# A minibinder for the SH3 domain-binding glutamic acid-rich-like protein

Our target was the metazoan SH3 domain-binding glutamic acid-rich-like protein.

Target sequence: MPIKVYYTSTASSSKLEGNQRKIDMILTAKKIEFEKLDVASSEENKKKMRELMGDDKAVAPQIFNDDQYCGNFEKFEEANESDTLKEFLKLE

Starting minibinder: DEEEEEEEEEDEEQWRIRREYAELIEDLMDDVEEILPDEPEAREAYMDYLEFLLDELETDEDVDFEEIIKDLKEINEFREEIRLERELEEYAS

Structure prediction before any mutation:
């Protein structure tokens, strides 16, 4: 599975929780296989996400194709709305 | 008294609107459970999001109705795609 979604199981706001659920819903509806990686329960997941982004303050959710950073929720939603999600996910 | 009456009417209208969206969401939840029995992961994902929206409508003071409308329209389009897929499968079999 090349698509990885880093998320947090301890969301601090309902907006964050809703955004993470939308990612899950949209990928599932479009039958795009993905792996969810919880940064709240695993320091390794959090460090990996931040290392790959080059941003040691980055927070979930963040979307990757394997180790390639695709974008955050706002970019994901823009891609879905313009029907370019496969390009955003680098799945061409 | 007039000022208090206007505030009560605005509160009542906001809660009426929330109830209308809650009823629409509940209808969508029924459809998702009925339409997607063989796709448990998709069903769970949609049910989780719809349940989240219901909770937001009941508890949050600042609800973004424009965002909710957008989300419900997208979910409704997916519902119609699934119904079409099932109709085509029935026809092709």

Every structure and binding effect here, however plausible, was computed rather than measured.

## The face of binder helix 2

We began with Y46F+R79L, which, taken as a pair, appeared to favor predicted binding strongly. Binder residue 46, on helix 2, rested against target M25 and A29 both before and after. That patch is nonpolar, so shedding the tyrosine hydroxyl may have spared a polar group an awkward burial. Residue 79, on helix 3, made no lasting target contact in either form. We could not divide the credit, and both changes went forward in the best design so far.

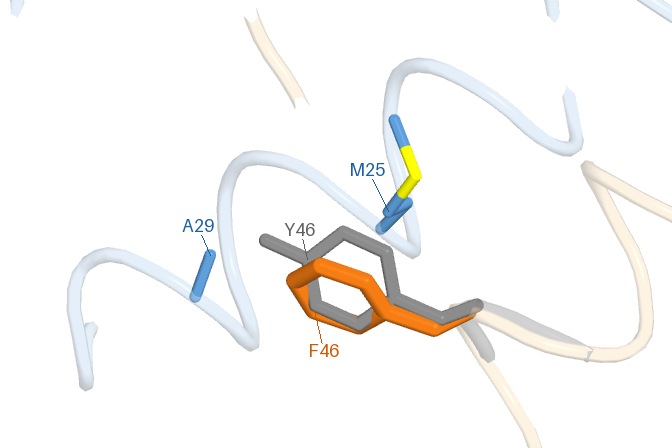
Y46F beside target M25 and A29, with the old side chain gray, the new one orange and the target's residues blue. Only one of the repeated predictions is pictured each time, with dashes for its possible hydrogen bonds; some don't hold up in repeat predictions, and the text doesn't count them.

In the F46W+F52M variant, the binder's predicted hold on the target was far weaker. Binder F46 had sat against target M25 and A29, while F52, further along helix 2, had covered target S14, E17, G18 and R21. The variant could not be placed reliably on the target. Tryptophan may have been too bulky, or methionine a poor substitute for a flat ring. We kept both phenylalanines.

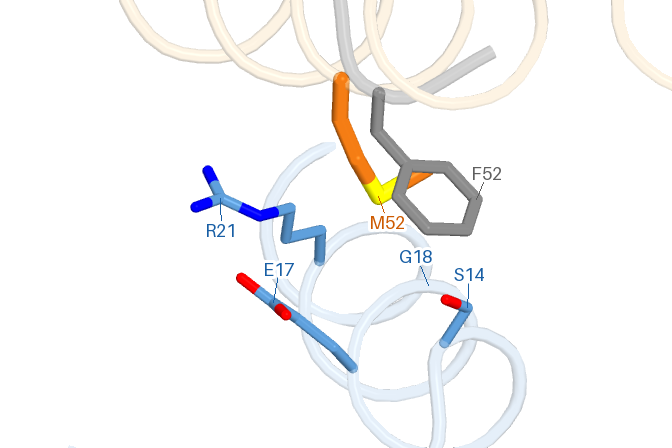
F52M with target S14, E17, G18 and R21.

Swapped into the best design so far, Y49W+F52E severely impaired predicted binding. The binder's Y49 had lain across target G18, R21, K22 and M25, next to the patch under F52. Again no trustworthy complex emerged. Glycine leaves room for a ring to approach the target helix, and enlarging one ring while replacing its neighbor with a charge plausibly spoiled that fit.

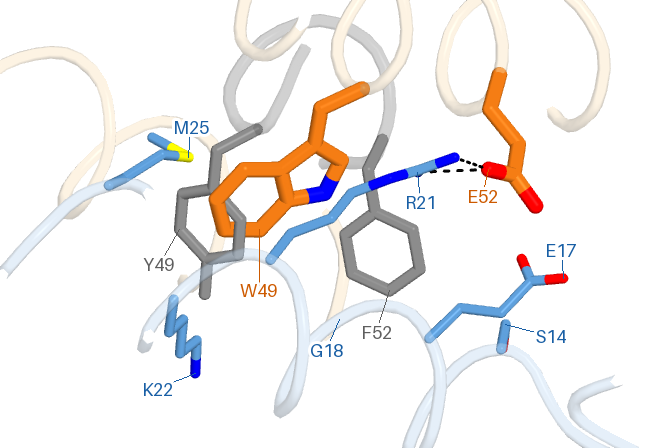
Y49W+F52E with target S14, E17, G18, R21, K22 and M25.

Taken together, A42M+Y49R appeared to disfavor predicted binding heavily. Binder A42, on helix 2, had only grazed target T28, and methionine merely brushed T28, A29 and K31. The binder's new R49 stayed against target K22 and M25 and hydrogen-bonded to the backbone of G18, but lost contact with R21. Binder D48 also lost its backbone hydrogen bond to R21. A positive charge beside the target's arginine and lysine may have been unwelcome, though M42 could share the blame.

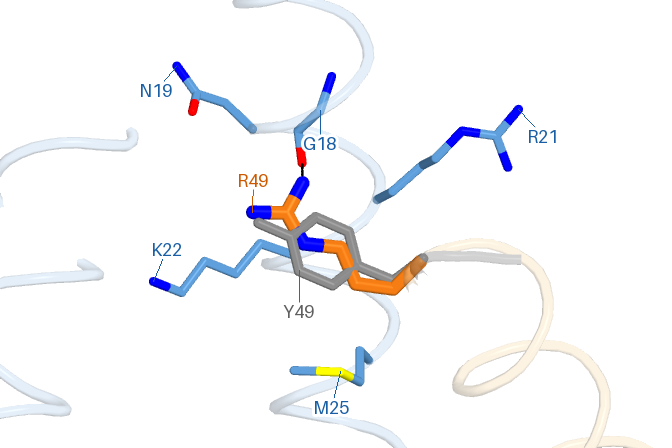
Y49R among target G18, N19, R21, K22 and M25.

In the F46D variant, the binder's modelled grip was much weaker, and no dependable binding arrangement was found. Here we had a single change to judge. The binder's ring had covered target M25 and A29, neither of which offers a charged partner to a short carboxylate. The likely lesson was that this site wanted nonpolar contact, and F46 stayed.

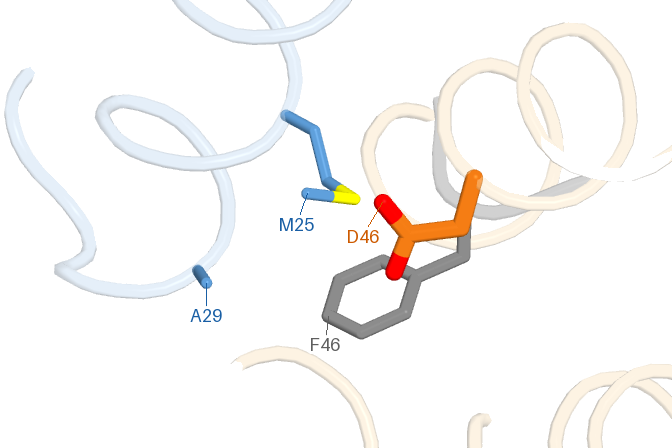
F46D, laid onto the earlier design's pose, beside target M25 and A29.

## Binder helix 3 and its neighbors

Introduced into the best design so far, E67D+L84R did not appreciably alter predicted binding. Both positions lay on helix 3. The shorter aspartate kept the salt bridge that binder E67 had made with target K15, and residue 84 had no settled target contact either way. Elsewhere, binder E56 gained a hydrogen bond to target S14, while binder E74 lost one to target N80 and came near the like-charged target E81. We did not keep the pair.

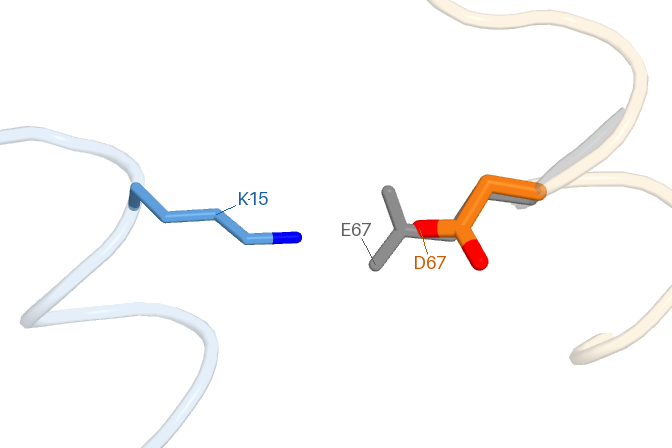
E67D with target K15.

Taken on its own, E67L appeared to be binding-neutral in the prediction. The salt bridge from binder E67 to target K15 disappeared, and leucine found no lasting contact in its place. That bridge was presumably worth little, as is common for ion pairs exposed to water. With nothing gained, E67 remained.

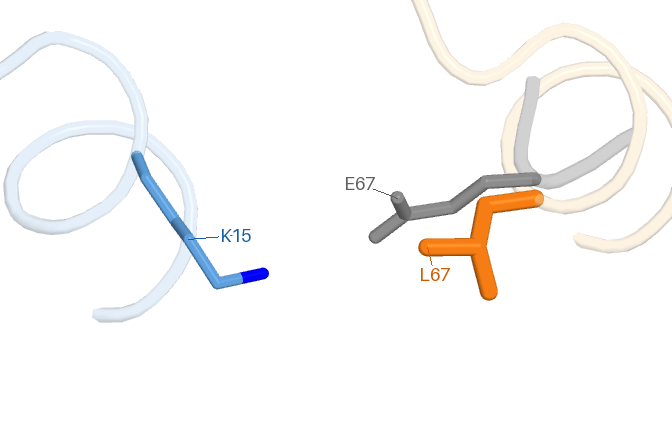
E67L with target K15.

In the F46M+F78Q variant, the binder's predicted hold was essentially unchanged. At binder position 46, methionine kept the contact with target M25 but gave up A29. On helix 3, binder F78 had leaned against target A29 and K30, whereas glutamine only skimmed A29. Binder E56 gained a hydrogen bond to target S14, and binder D48 lost its backbone bond to target R21. Methionine's greasy chain may have stood in for the ring, but the contacts did not fully explain this tolerance. Neither change was retained.

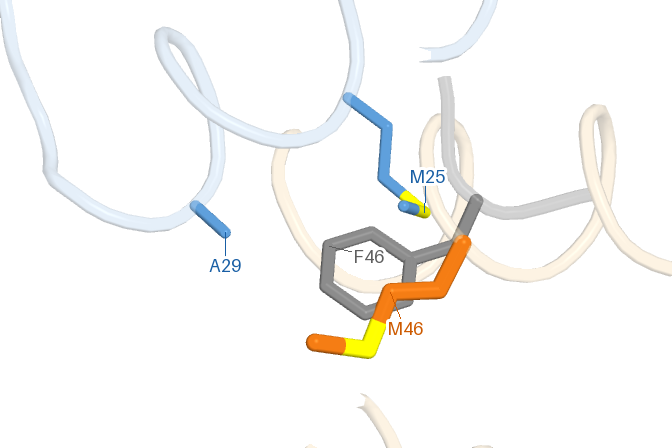
F46M beside target M25 and A29.

Placed in the best design so far, Y49R+I75V sharply impaired predicted binding, leaving no reliable model of the complex. Binder Y49 had spanned target G18, R21, K22 and M25, and binder I75 had met M25 from helix 3. Losing the ring and shortening the isoleucine may have uncovered that methionine from both sides. Arginine at 49 had now fared badly with different partners, which cast suspicion on it without isolating it.

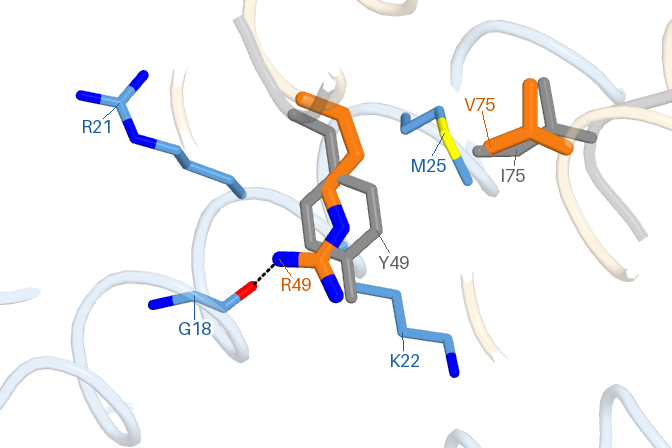
Y49R+I75V with target G18, R21, K22 and M25.

By itself, W15R appeared to be neutral for predicted binding. Binder residue 15, on helix 1, had no persistent target contact as tryptophan or as arginine, which probably explains why so drastic a swap mattered so little. The hydrogen bond from binder E74 to target N80 vanished without evident cost. We stayed with W15.

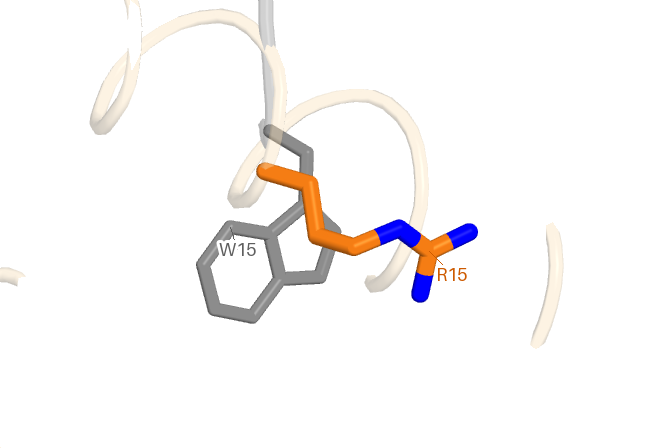
W15R, with no target residue close enough to be drawn.

## Around target R21 and K22

In the D48N variant, the binder's predicted hold on the target was far stronger. Binder residue 48, on helix 2, made a backbone hydrogen bond to target R21 both before and after, so the differences lay elsewhere. Binder F46 now reached target T28, binder D71 met target M25, and binder E74 settled against target A29. Meanwhile, the binder's F52 left target E17, its K70 lost a salt bridge to target E81, and its E74 lost the hydrogen bond to target N80.

Removing a charge from this very acidic binder may have let its helices seat better, although the local contact did not reveal why. D48N joined Y46F+R79L in the best design so far.

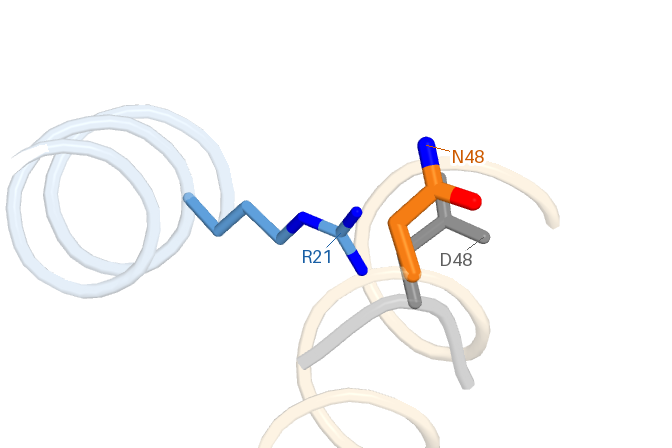
D48N beside target R21.

Swapped into that new design, the Y49H change greatly impaired predicted binding. Binder Y49 had lain against target R21, K22 and M25, and histidine kept only K22 and M25. The newly gained contacts of binder F46, D71 and E74 disappeared too. Binder F52 regained target E17, and binder K70 paired with target E77 while approaching the like-charged K22. The smaller, more polar ring probably could not fill tyrosine's place, so Y49 stayed.

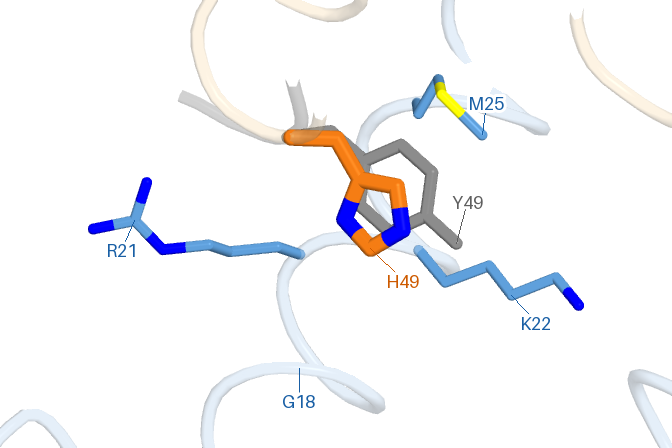
Y49H with target G18, R21, K22 and M25.

Taken as a pair, E41N+D71E appeared to disfavor predicted binding. Binder residue 41, on helix 2, had no regular target contact in either form. On helix 3, binder D71 had formed a salt bridge with target K22 while touching M25. The longer glutamate kept the bridge, but left M25 and came near target E77, a like charge. Binder E67 also lost its bridge to target K22, and despite new contacts elsewhere, binder F46 lost target T28. The extra length at 71 was a plausible but unproven cause, and we dropped both changes.

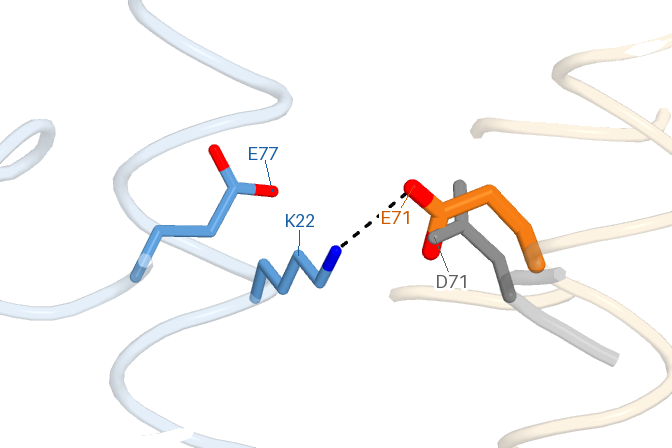
D71E with target K22 and E77, the old binder laid onto the new pose.

## Around target A29

In the F46Y+E85Q variant, the binder's expected hold was much weaker. Tyrosine at binder position 46 still met target M25 and A29 but no longer T28. On helix 3, binder E85 had formed a salt bridge with target K31, which glutamine lost, although binder E39 picked up that lysine. Binder D71 left target M25, and binder E74 left target A29 and K30. This fitted our earlier suspicion about the hydroxyl, but the missing charge could also have mattered. Neither change went forward.

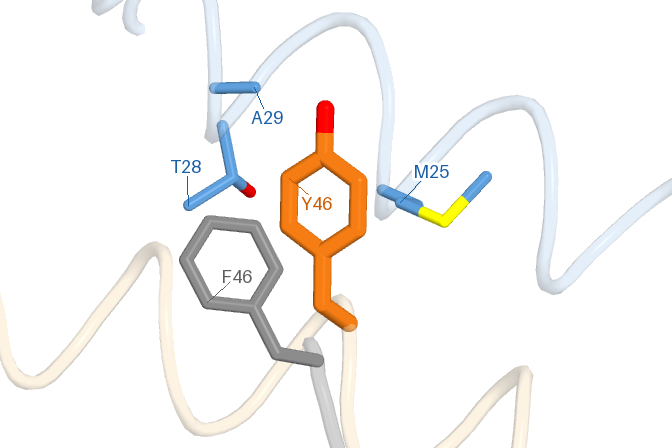
F46Y beside target M25, T28 and A29.

Made in the best design so far, the F78I change impaired predicted binding. The binder's F78 had rested against target A29 and K31, whereas isoleucine only grazed target I26 and A29. Binder F46 lost target T28, binder D71 lost target M25, and binder E67 switched from target K22 to K15. The ring's reach seemed useful in this arrangement, even though glutamine had been tolerated alongside F46M before D48N arrived. We kept F78.

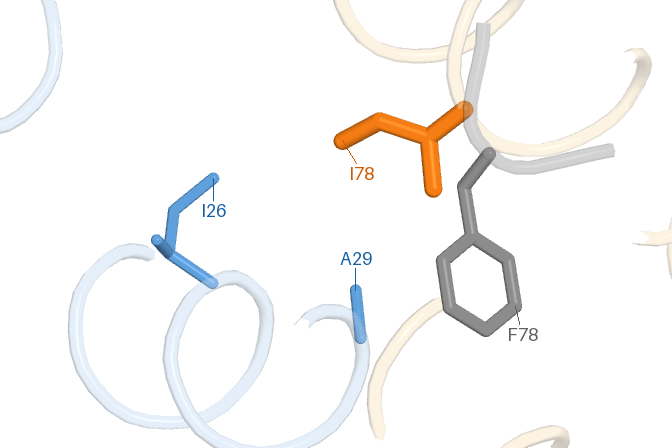
F78I with target I26 and A29, the old binder laid onto the new pose.

Taken together, F46V+E67Y appeared to disfavor predicted binding strongly. Binder F46 had covered target M25, T28 and A29, but valine reached only M25. Binder E67 had bridged to target K22 while sitting near the like-charged E77, and tyrosine hydrogen-bonded to both. Yet the binder shifted on the target, its D71 leaving M25 and its E74 leaving A29 and K30. Since position 67 had tolerated earlier changes, the undersized valine was the likelier cause, though it was never tested alone. The pair was set aside.

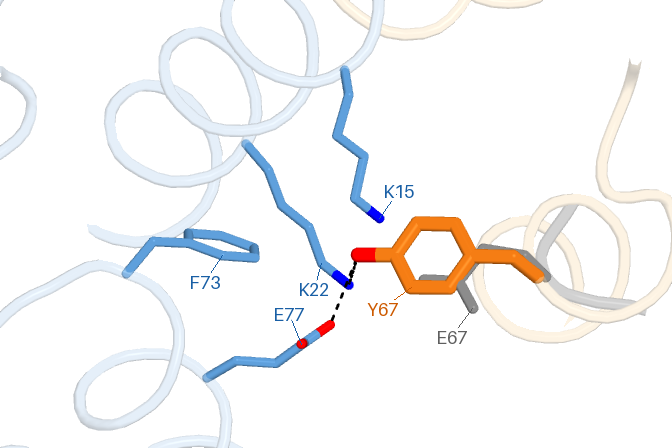
E67Y with target K15, K22, F73 and E77, the old binder laid onto the new pose.

## The whole interface

The best design overall carried Y46F+R79L+D48N. It was predicted to bind far better than the starting design, and its interface was modelled with confidence.

Final sequence: DEEEEEEEEEDEEQWRIRREYAELIEDLMDDVEEILPDEPEAREAFMNYLEFLLDELETDEDVDFEEIIKDLKEINEFLEEIRLERELEEYAS

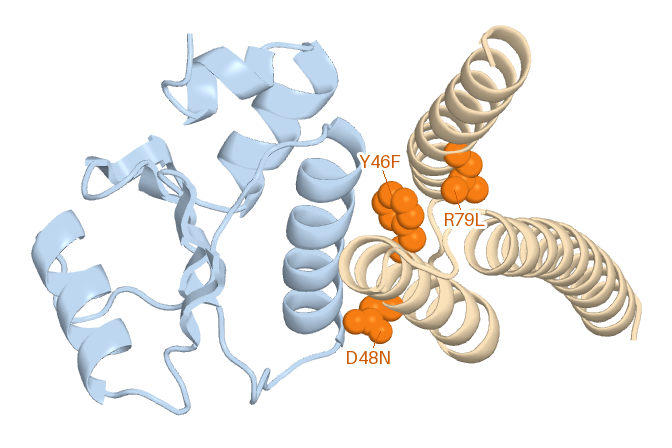
The whole final complex, with the target pale blue, the binder pale orange and the side chains that differ from the start as orange spheres.

So what did this target want? The predictions favored a largely aromatic stripe on binder helix 2, with F46 over target M25, T28 and A29, Y49 across target R21, K22 and M25, and F52 over target S14, G18 and R21. Position 46 seemed to need a sizeable nonpolar side chain, with methionine tolerated in one pairing. Position 49 did best as tyrosine, and position 48 preferred neutral asparagine to aspartate. F52 was only ever replaced along with another ring, so its own worth stayed uncertain.

From binder helix 3, I75 and F78 added nonpolar contact with target M25 and A29 respectively. Acidic residues met the target's lysines: binder E67 and D71 paired with K22, E74 with K30, and E81 and E85 with K31. Not every salt bridge counted, since an earlier one from position 67 proved dispensable.

The predictions argued against aspartate at binder position 46, histidine at 49 and isoleucine at 78. Less certainly, because the changes came in pairs, they discouraged tyrosine, tryptophan or valine at 46, arginine or tryptophan at 49, and a longer acid at 71. Above all, they favored keeping the target's patch from M25 to A29 closely covered by well-fitted nonpolar side chains.